RelE, the toxin of a bacterial addiction module, poses a mixed chemical problem. The site combines strand backbone, whose polar groups need hydrogen-bond partners when buried, with helices where hydrophobic side chains lie among charged ones. The binder is a nanobody. All structures and binding effects described here are predicted by computation, and none is measured at the bench.

Target sequence: MRYSVVFTVAAAEDFRQLDGSLKEPVSKQLRKLETAPRLGEHLGNRAGLDLTGYYKLYVAKKSIRIVYRIIDHEILVEVVAIGRREDLTIYQEALKRLKHKNR

Starting nanobody: QVQLQESGGGLVQAGGSLRLSCTTSGFTFGTNFMSWFRQAPGEEREFVGAINLSGGRTDYADSVKGRFTISRDNAKNTFYLQMNSLKTEDTAVYYCAKSRFSAYGPIEDFVDYWGQGTQVTVSS

This is the structural model for those sequences.
């Protein structure tokens, strides 16, 4: 079964802002999710934030973190946020994006 | 190699309808995201709409919602844009595009291949 990878509006902007040298490595890692959507680590409850159903995936020697979820009934992987690993706010930002915007 | 060829453009009166076709080759049609973009003279290329071929989900720019419909025919490797209730501001060169990923909203950064374009002219 082959999942389609889709970006939220905000995640697409995160991708545009990546340094050019990172765009291909990020793309290659995301394409793996098409056949292995659960490749990333399931997040669960983190620092008081309920991230159940969300996953993280690292890219470029763990310098970049991708936050995504799986929508099995639509055969979709939805990328919610992309940021540097040092960005401690990425999980709060991911939840904020889902509450305040349609996508 | 991957090829996209648009057809069906032409001159049409305002209020009229036109159907554009995008014939594809060189890739498995049902595993990719297909989209339409348009560009009027002196303007930036703008997103018109897209279809997620694996889930059948469509998304449209606000300016065309309710008037334009995207569809596909897998047997013919063809992707369509049905344009109804055409307005003079719909005048543009229309491009079909293939991408590996989709986004809600503009997906231009994810486009792998562009067609050559087909002219649509809407007269009043």
């Amino acid at each position: 079964m082959r999942y389609s990878v889709v970006f939220t509006v905000a995640a697409a902007e995160d991708f545009r802002q990546l340094d050019g040298s990172l765009k291909e490595p990020v793309s290659k890692q995301l394409r793996k999710l098409e056949t292995a959507p659960r490749l990333g680590e399931h997040l669960g409850n983190r620092a008081g934030l309920d991230l159940t159903g969300y996953y993280k995936l690292y890219v470029a020697k763990k310098s970049i973190r991708i936050v995504y979820r799986i929508i099995d009934h639509e055969i979709l992987v939805e990328v919610v946020a992309i940021g540097r690993r040092e960005d401690l706010t990425i999980y709060q930002e991911a939840l904020k994006r889902l509450k305040h915007k349609n996508r | 190699q991957v090829q996209l060829q648009e057809s069906g453009g032409g001159l049409v009166q305002a209020g009229g309808s036109l159907r554009l076709s995008c014939t594809t080759s060189g890739f498995t049609f049902g595993t990719n995201f297909m989209s339409w973009f348009r560009q009027a003279p002196g303007e930036e290329r703008e997103f018109v709409g897209a279809i997620n071929l694996s889930g059948g989900r469509t998304d449209y720019a606000d300016s065309v919602k309710g008037r334009f419909t995207i569809s596909r025919d897998n047997a013919k490797n063809t992707f369509y844009l049905q344009m109804n209730s055409l307005k003079t501001e719909d005048t543009a060169v229309y491009y079909c595009a293939k991408s590996r990923f989709s986004a809600y909203g503009p997906i231009e950064d994810f486009v792998d291949y562009w067609g050559q374009g087909t002219q649509v002219t809407v007269s009043s």

Numbering is sequential along each chain and follows no antibody scheme. Initially, the binder's CDR3 lies along target Val5 to Phe7 and reaches the helices, while CDR1 and CDR2 sit near target Ser4. Each candidate is built on the best design so far, the incumbent, and compared with it.

## Candidate 1: F101R

Binder Phe101, in CDR3, rests against target Val5, Phe7, Ser27, Leu30 and Arg31. With F101R, the predicted standing is below the incumbent, so the starting design stays.

No reliable pose emerges, leaving the arginine's contacts unknown. A positive charge probably suits neither this largely hydrophobic pocket nor the nearby target Arg31.

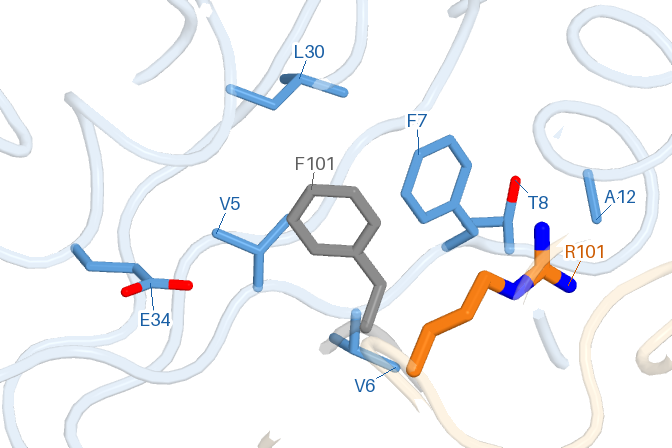
F101R is overlaid on the earlier pose near target Val5, Phe7 and Leu30, with the old side chain gray, the new one orange and target residues blue. Throughout, dashed lines are the polar contacts of just the one model drawn; only those that persist from model to model count as bonds in the text.

## Candidate 2: S102G

Binder Ser102, in CDR3, forms backbone hydrogen bonds with target Val5 and Phe7 and touches Val6. Once S102G is made, the binder is predicted to bind far more tightly, and it becomes the incumbent.

Gly102 keeps the backbone bonds without the Val6 contact, and binder Tyr104 now reaches target Glu78. Removing the side chain likely lets the two backbones pair with less crowding.

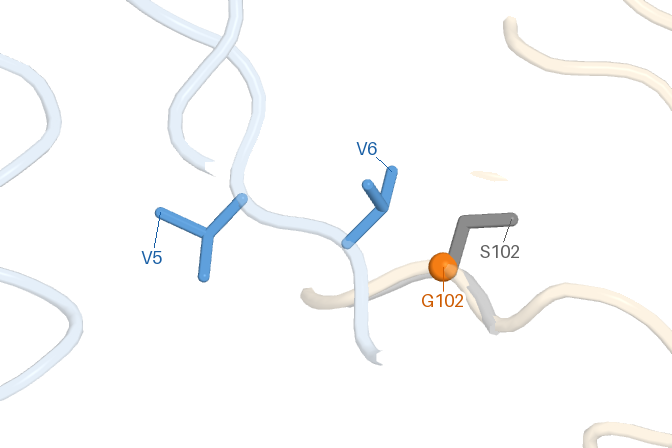
S102G is shown beside target Val5 and Val6.

## Candidate 3: S54I, P106G

Neither binder Ser54 in CDR2 nor Pro106 in CDR3 holds a steady target contact in the incumbent. The binder carrying S54I and P106G outperforms it in predicted binding, and both replacements carry forward.

Ile54 lies against target Ser4 and Ile75, while Gly106 has no consistent partner. Binder Phe33 gains target Val5, binder Ile107 gains target Ala12, and binder Asn52 hydrogen-bonds to target Ser4, although contacts with target Arg2 and Glu78 lapse. New hydrophobic packing is a plausible cause, but it cannot be separated from altered loop flexibility.

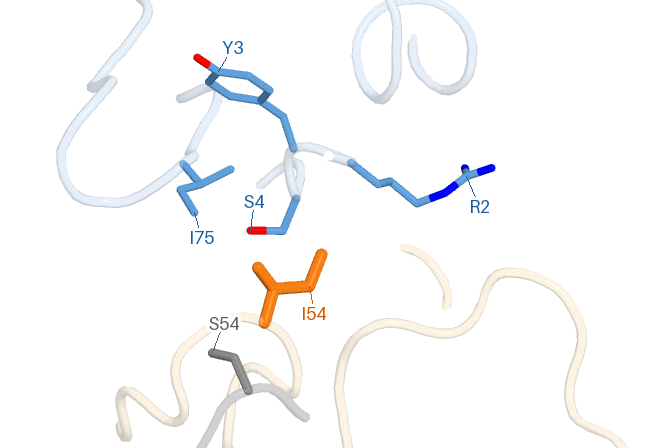
S54I is shown with target Arg2, Tyr3, Ser4 and Ile75.

## Candidate 4: I54R, I107F, F110L

Binder Ile54 touches target Ser4 and Ile75. In CDR3, Ile107 meets target Ala12 and Arg16, and Phe110 meets target Phe7 and Phe15. For predicted binding, the set I54R, I107F and F110L is about neutral, and the incumbent stays.

Arg54 retains target Ile75, Phe107 adds target Phe15, and Leu110 keeps both aromatic partners. Most of the packing survives, which may explain the tie, though gains and losses could also cancel.

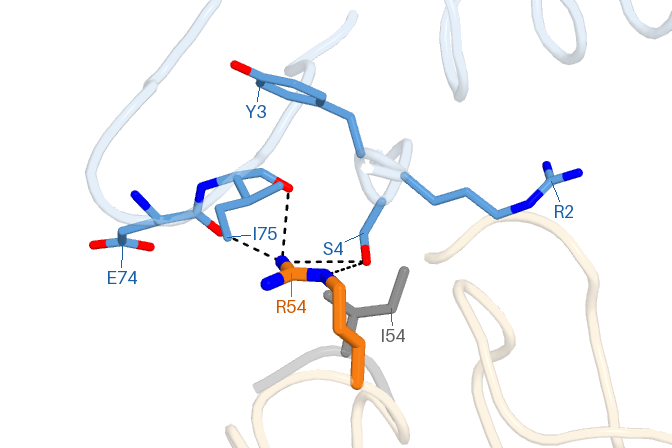
I54R is shown near target Ser4, Glu74 and Ile75.

## Candidate 5: A103V

Binder Ala103, in CDR3, only grazes target Val6, Phe7 and Ala12. The A103V variant is expected to bind worse and is set aside.

Val103 presses on target Ala12, binder Tyr104 loses target Thr8, and binder Phe33 moves from target Val5 to Val6. A branched side chain this near the paired backbones may push its neighbours out of place.

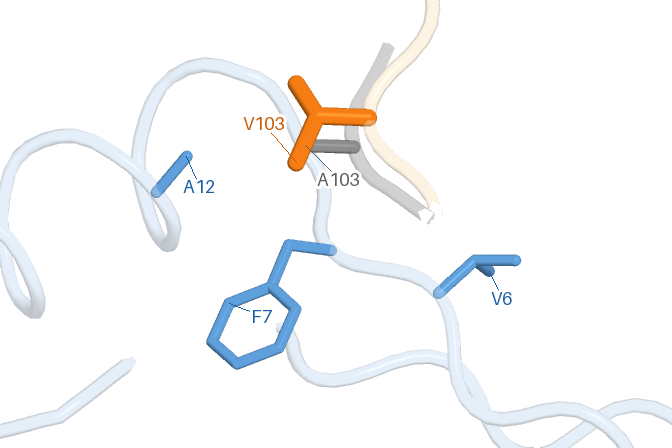
A103V is shown with target Val6, Phe7 and Ala12.

## Candidate 6: D59Q, R100Q

Binder Asp59, in CDR2, brushes target Arg103. Binder Arg100, in CDR3, forms a salt bridge with target Glu24 but lies against the like-charged Arg31. With D59Q and R100Q, the predicted standing is about level with the incumbent, and neither is kept.

Gln59 has no lasting contact, while Gln100 touches target Arg31 and hydrogen-bonds to Glu34. Relieved repulsion and a new hydrogen bond may roughly repay the lost salt bridge.

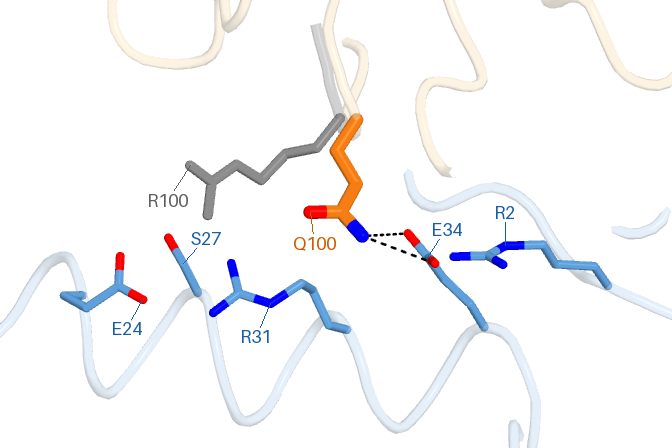
R100Q is shown among target Glu24, Arg31 and Glu34.

## Candidate 7: G55N

Binder Gly55, in CDR2, has no regular partner on the target. Once G55N is made, the binder is modelled as binding more tightly, and it becomes the incumbent.

Asn55 hydrogen-bonds to the backbone of target Glu74. The short amide seems to add a polar anchor without disturbing other contacts.

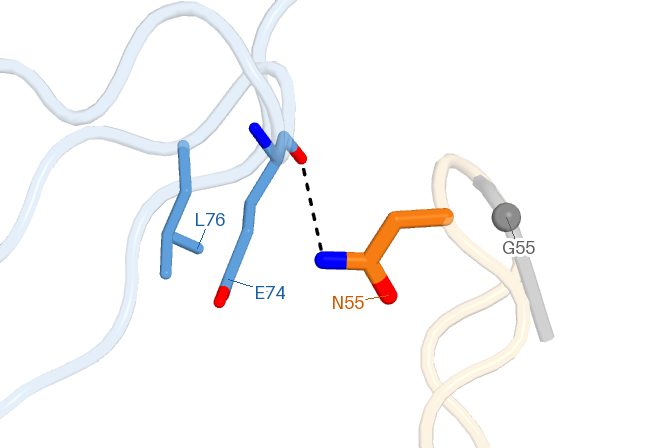
G55N is shown beside target Glu74 and Leu76.

## Candidate 8: F101I

Binder Phe101 occupies the pocket formed by target Val5, Phe7, Ser27, Leu30 and Arg31. The binder carrying F101I roughly matches the incumbent in computed binding, so Phe101 stays.

Ile101 reaches the same residues except Leu30, and binder Arg100 shifts from target Glu24 toward Glu34. Taken with F101R, this suggests that the pocket needs hydrophobic bulk more than an aromatic ring.

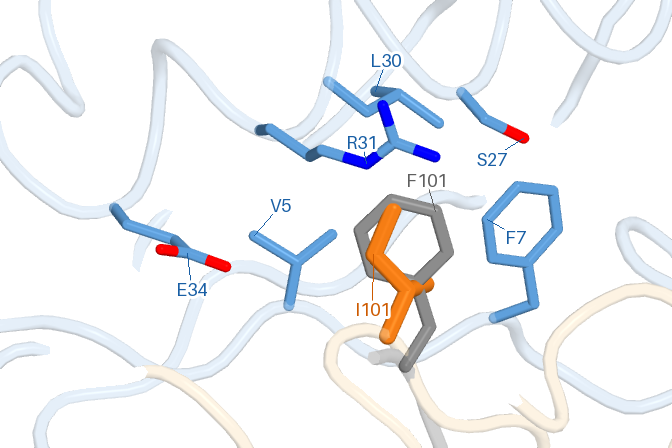
F101I is shown with target Val5, Phe7, Ser27, Leu30 and Arg31.

## Candidate 9: F33Y

Binder Phe33, in CDR1, covers target Ser4 and Val5. For predicted binding, F33Y is about neutral and is not retained.

Tyr33 keeps that packing and adds hydrogen bonds to target Ser4 and the Val5 backbone. These may only repay the cost of taking the hydroxyl out of water.

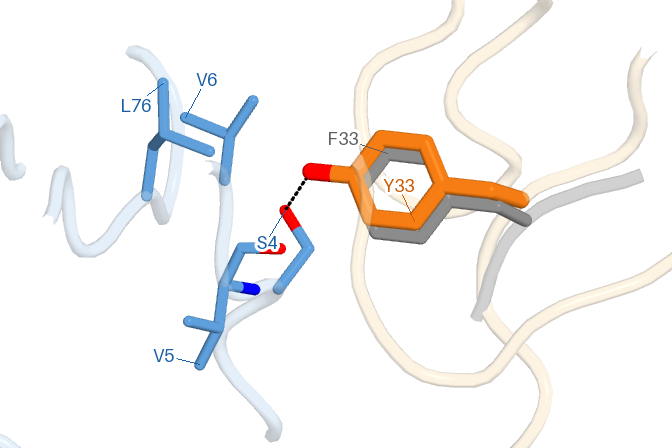
F33Y is shown with target Ser4, Val5, Val6 and Leu76.

## Candidate 10: I54Y, F110M

Binder Ile54 contacts target Arg2, Ser4 and Ile75, and binder Phe110 contacts target Phe7 and Phe15. The variant with I54Y and F110M is predicted to bind far worse, and the incumbent stays.

Tyr54 holds only target Arg2, whereas Met110 keeps both partners. Binder Ile107 also loses target Arg16. A poor fit of the large ring at position 54 is plausible, but the methionine may share the cost.

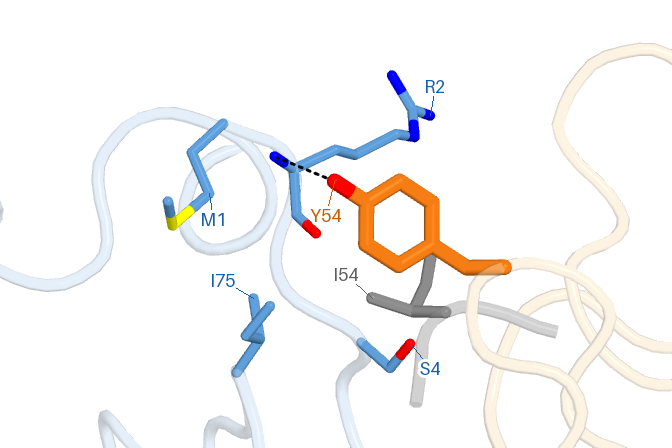
I54Y is shown near target Met1, Arg2, Ser4 and Ile75.

## Candidate 11: R100W

Binder Arg100 pairs with target Glu24 and sits near the positive target Arg31. With R100W, the predicted standing is about equal to the incumbent, which remains.

Trp100 leans on target Arg31, and binder Phe110 gains target Ala12. Arginine, glutamine and tryptophan all appear here in comparable designs, suggesting a tolerant position.

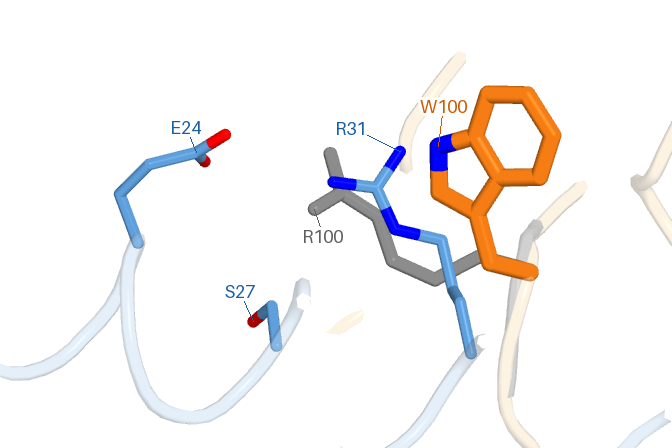
R100W is shown with target Glu24, Ser27 and Arg31.

## Candidate 12: N55R

Binder Asn55 hydrogen-bonds to the backbone of target Glu74. Once N55R is made, the binder is predicted to bind far more loosely, so Asn55 stays.

Arg55 gives up that bond and lies on target Ile75, while binder Ile54 loses target Ser4 and Ile75. The long side chain apparently both removes an anchor and displaces its neighbour.

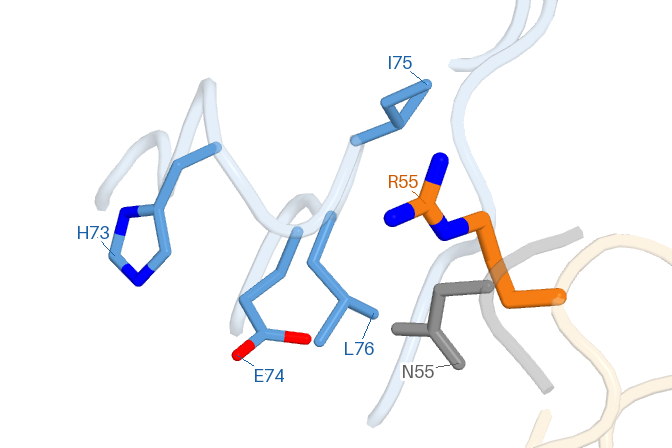
N55R is shown beside target His73, Glu74, Ile75 and Leu76.

## Candidate 13: D109E

Binder Asp109, in CDR3, forms a salt bridge with target Lys23. The binder carrying D109E approximately matches the incumbent in predicted binding and does not replace it.

Glu109 keeps the bridge and adds packing against target Phe15 and Lys23. The cost of ordering a more flexible side chain may offset that contact.

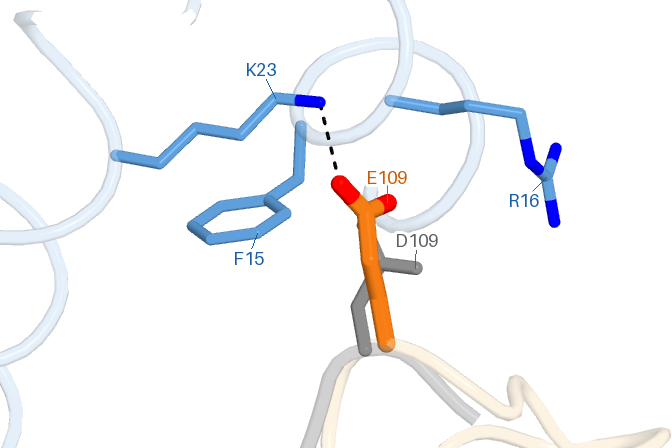
D109E is shown with target Phe15, Arg16 and Lys23.

## Candidate 14: N32W, I54D, Y104E

Binder Asn32, in CDR1, skims target Arg2, Tyr3, Ser4 and Glu34, while binder Ile54 touches target Arg2, Ser4 and Ile75. In CDR3, Tyr104 lies over target Val6 and Thr8, pairs with the Phe7 backbone and hydrogen-bonds to Glu78. For predicted binding, the set N32W, I54D and Y104E is strongly detrimental and is dropped.

Trp32 finds no stable contact, Asp54 hardly reaches target Ser4, and Glu104 touches only target Val9. Binder Asn55 also loses its hydrogen bond. Putting acids at two packing positions is a likely cause, though no replacement is isolated.

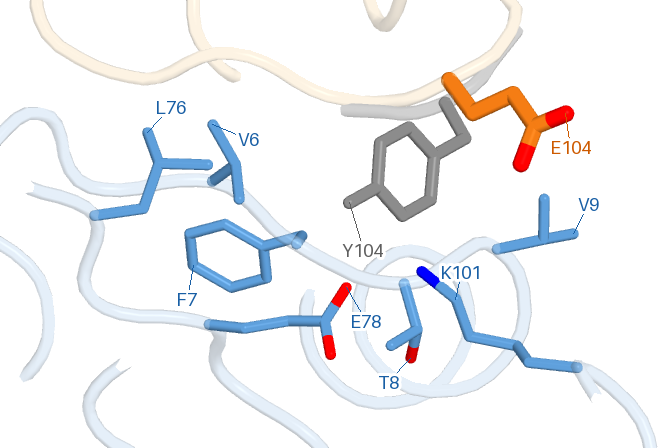
Y104E is shown near target Val6, Phe7, Thr8, Val9 and Glu78.

## Candidate 15: R57S, I107F, D109I

Binder Arg57, in CDR2, forms a salt bridge with target Glu74, as binder Asp109 does with target Lys23. Binder Ile107 touches target Ala12 and Arg16. The variant with R57S, I107F and D109I is expected to bind better, and all three carry forward.

Ser57 has no steady partner, Phe107 rests on target Val9 and Ala12, and Ile109 meets target Phe15, Arg16 and Lys23. Binder Phe110 adds target Ala12, and binder Arg100 switches its bridge to target Glu34. Broader nonpolar coverage of the helices may outweigh the lost ion pairs. Credit belongs to the set, especially as I107F also appeared in a neutral combination.

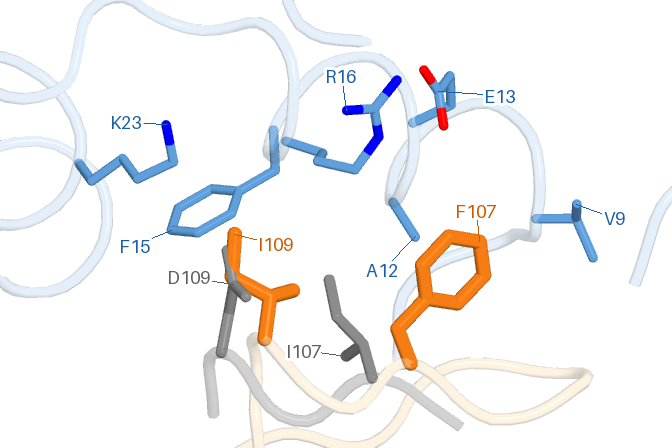
D109I and I107F are shown with target Val9, Ala12, Phe15, Arg16 and Lys23.

## Candidate 16: F33T, I54G, Y104L

Binder Phe33 covers target Ser4 and Val5, and binder Ile54 covers target Ser4 and Ile75. Binder Tyr104 contacts target Val6, Thr8 and Glu78, with hydrogen bonds to Glu78 and the Phe7 backbone. With F33T, I54G and Y104L, the predicted standing is far below the incumbent, which stays.

The binder shifts on the target. Thr33 and Gly54 hold no firm contact, Leu104 only grazes target Ala12 and Arg16, and binder Asn52 and Asn55 lose their hydrogen bonds. Shrinking these side chains together probably removes the support that seats the binder on the strands.

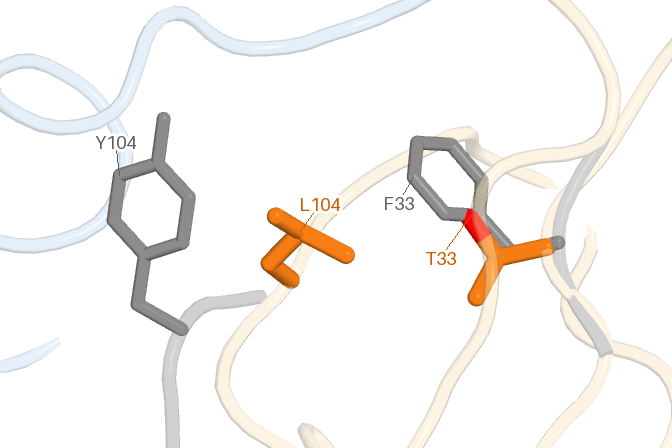
Y104L and F33T are shown with the old binder overlaid on the new pose, with no target residue near enough to draw.

## The final design

Candidate 15 is the best overall, with predicted binding far better than the start and a confidently modelled interface. It carries S54I, G55N, R57S, S102G, P106G, I107F and D109I.

Final sequence: QVQLQESGGGLVQAGGSLRLSCTTSGFTFGTNFMSWFRQAPGEEREFVGAINLINGSTDYADSVKGRFTISRDNAKNTFYLQMNSLKTEDTAVYYCAKSRFGAYGGFEIFVDYWGQGTQVTVSS

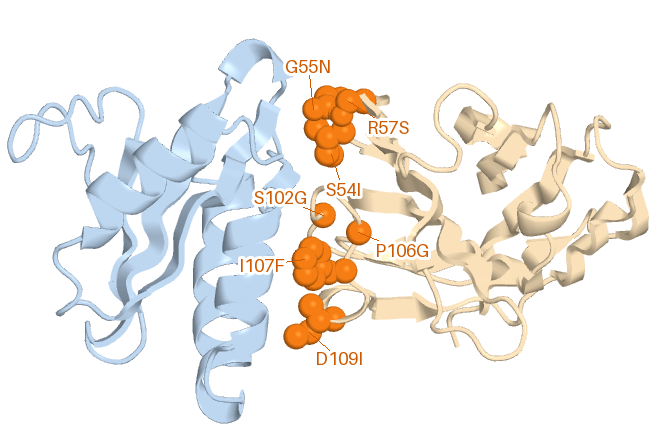
The whole final complex is shown with the target pale blue, the binder pale orange and side chains that differ from the start as orange spheres.

## What this target wants

The predictions favor a CDR3 whose backbone pairs with target Val5 and Phe7, with glycine at binder position 102 and a small residue at 103. On one side, position 101 suits a hydrophobe, either phenylalanine or isoleucine. On the other, the leading designs keep Tyr104 across target Val6, Thr8 and Glu78.

They also favor an aromatic at binder position 33, isoleucine at 54 against target Ile75, and asparagine at 55 for the target Glu74 backbone. Nonpolar side chains at binder positions 107, 109 and 110 cover the helices. Support for the choices at 54, 104, 107, 109 and 110 comes from combined replacements and is less certain. Position 100 appears permissive.

The predictions argue against arginine at binder position 101 or 55, extra bulk beside the paired backbone, and combinations that shrink or acidify the side chains at 54 and 104.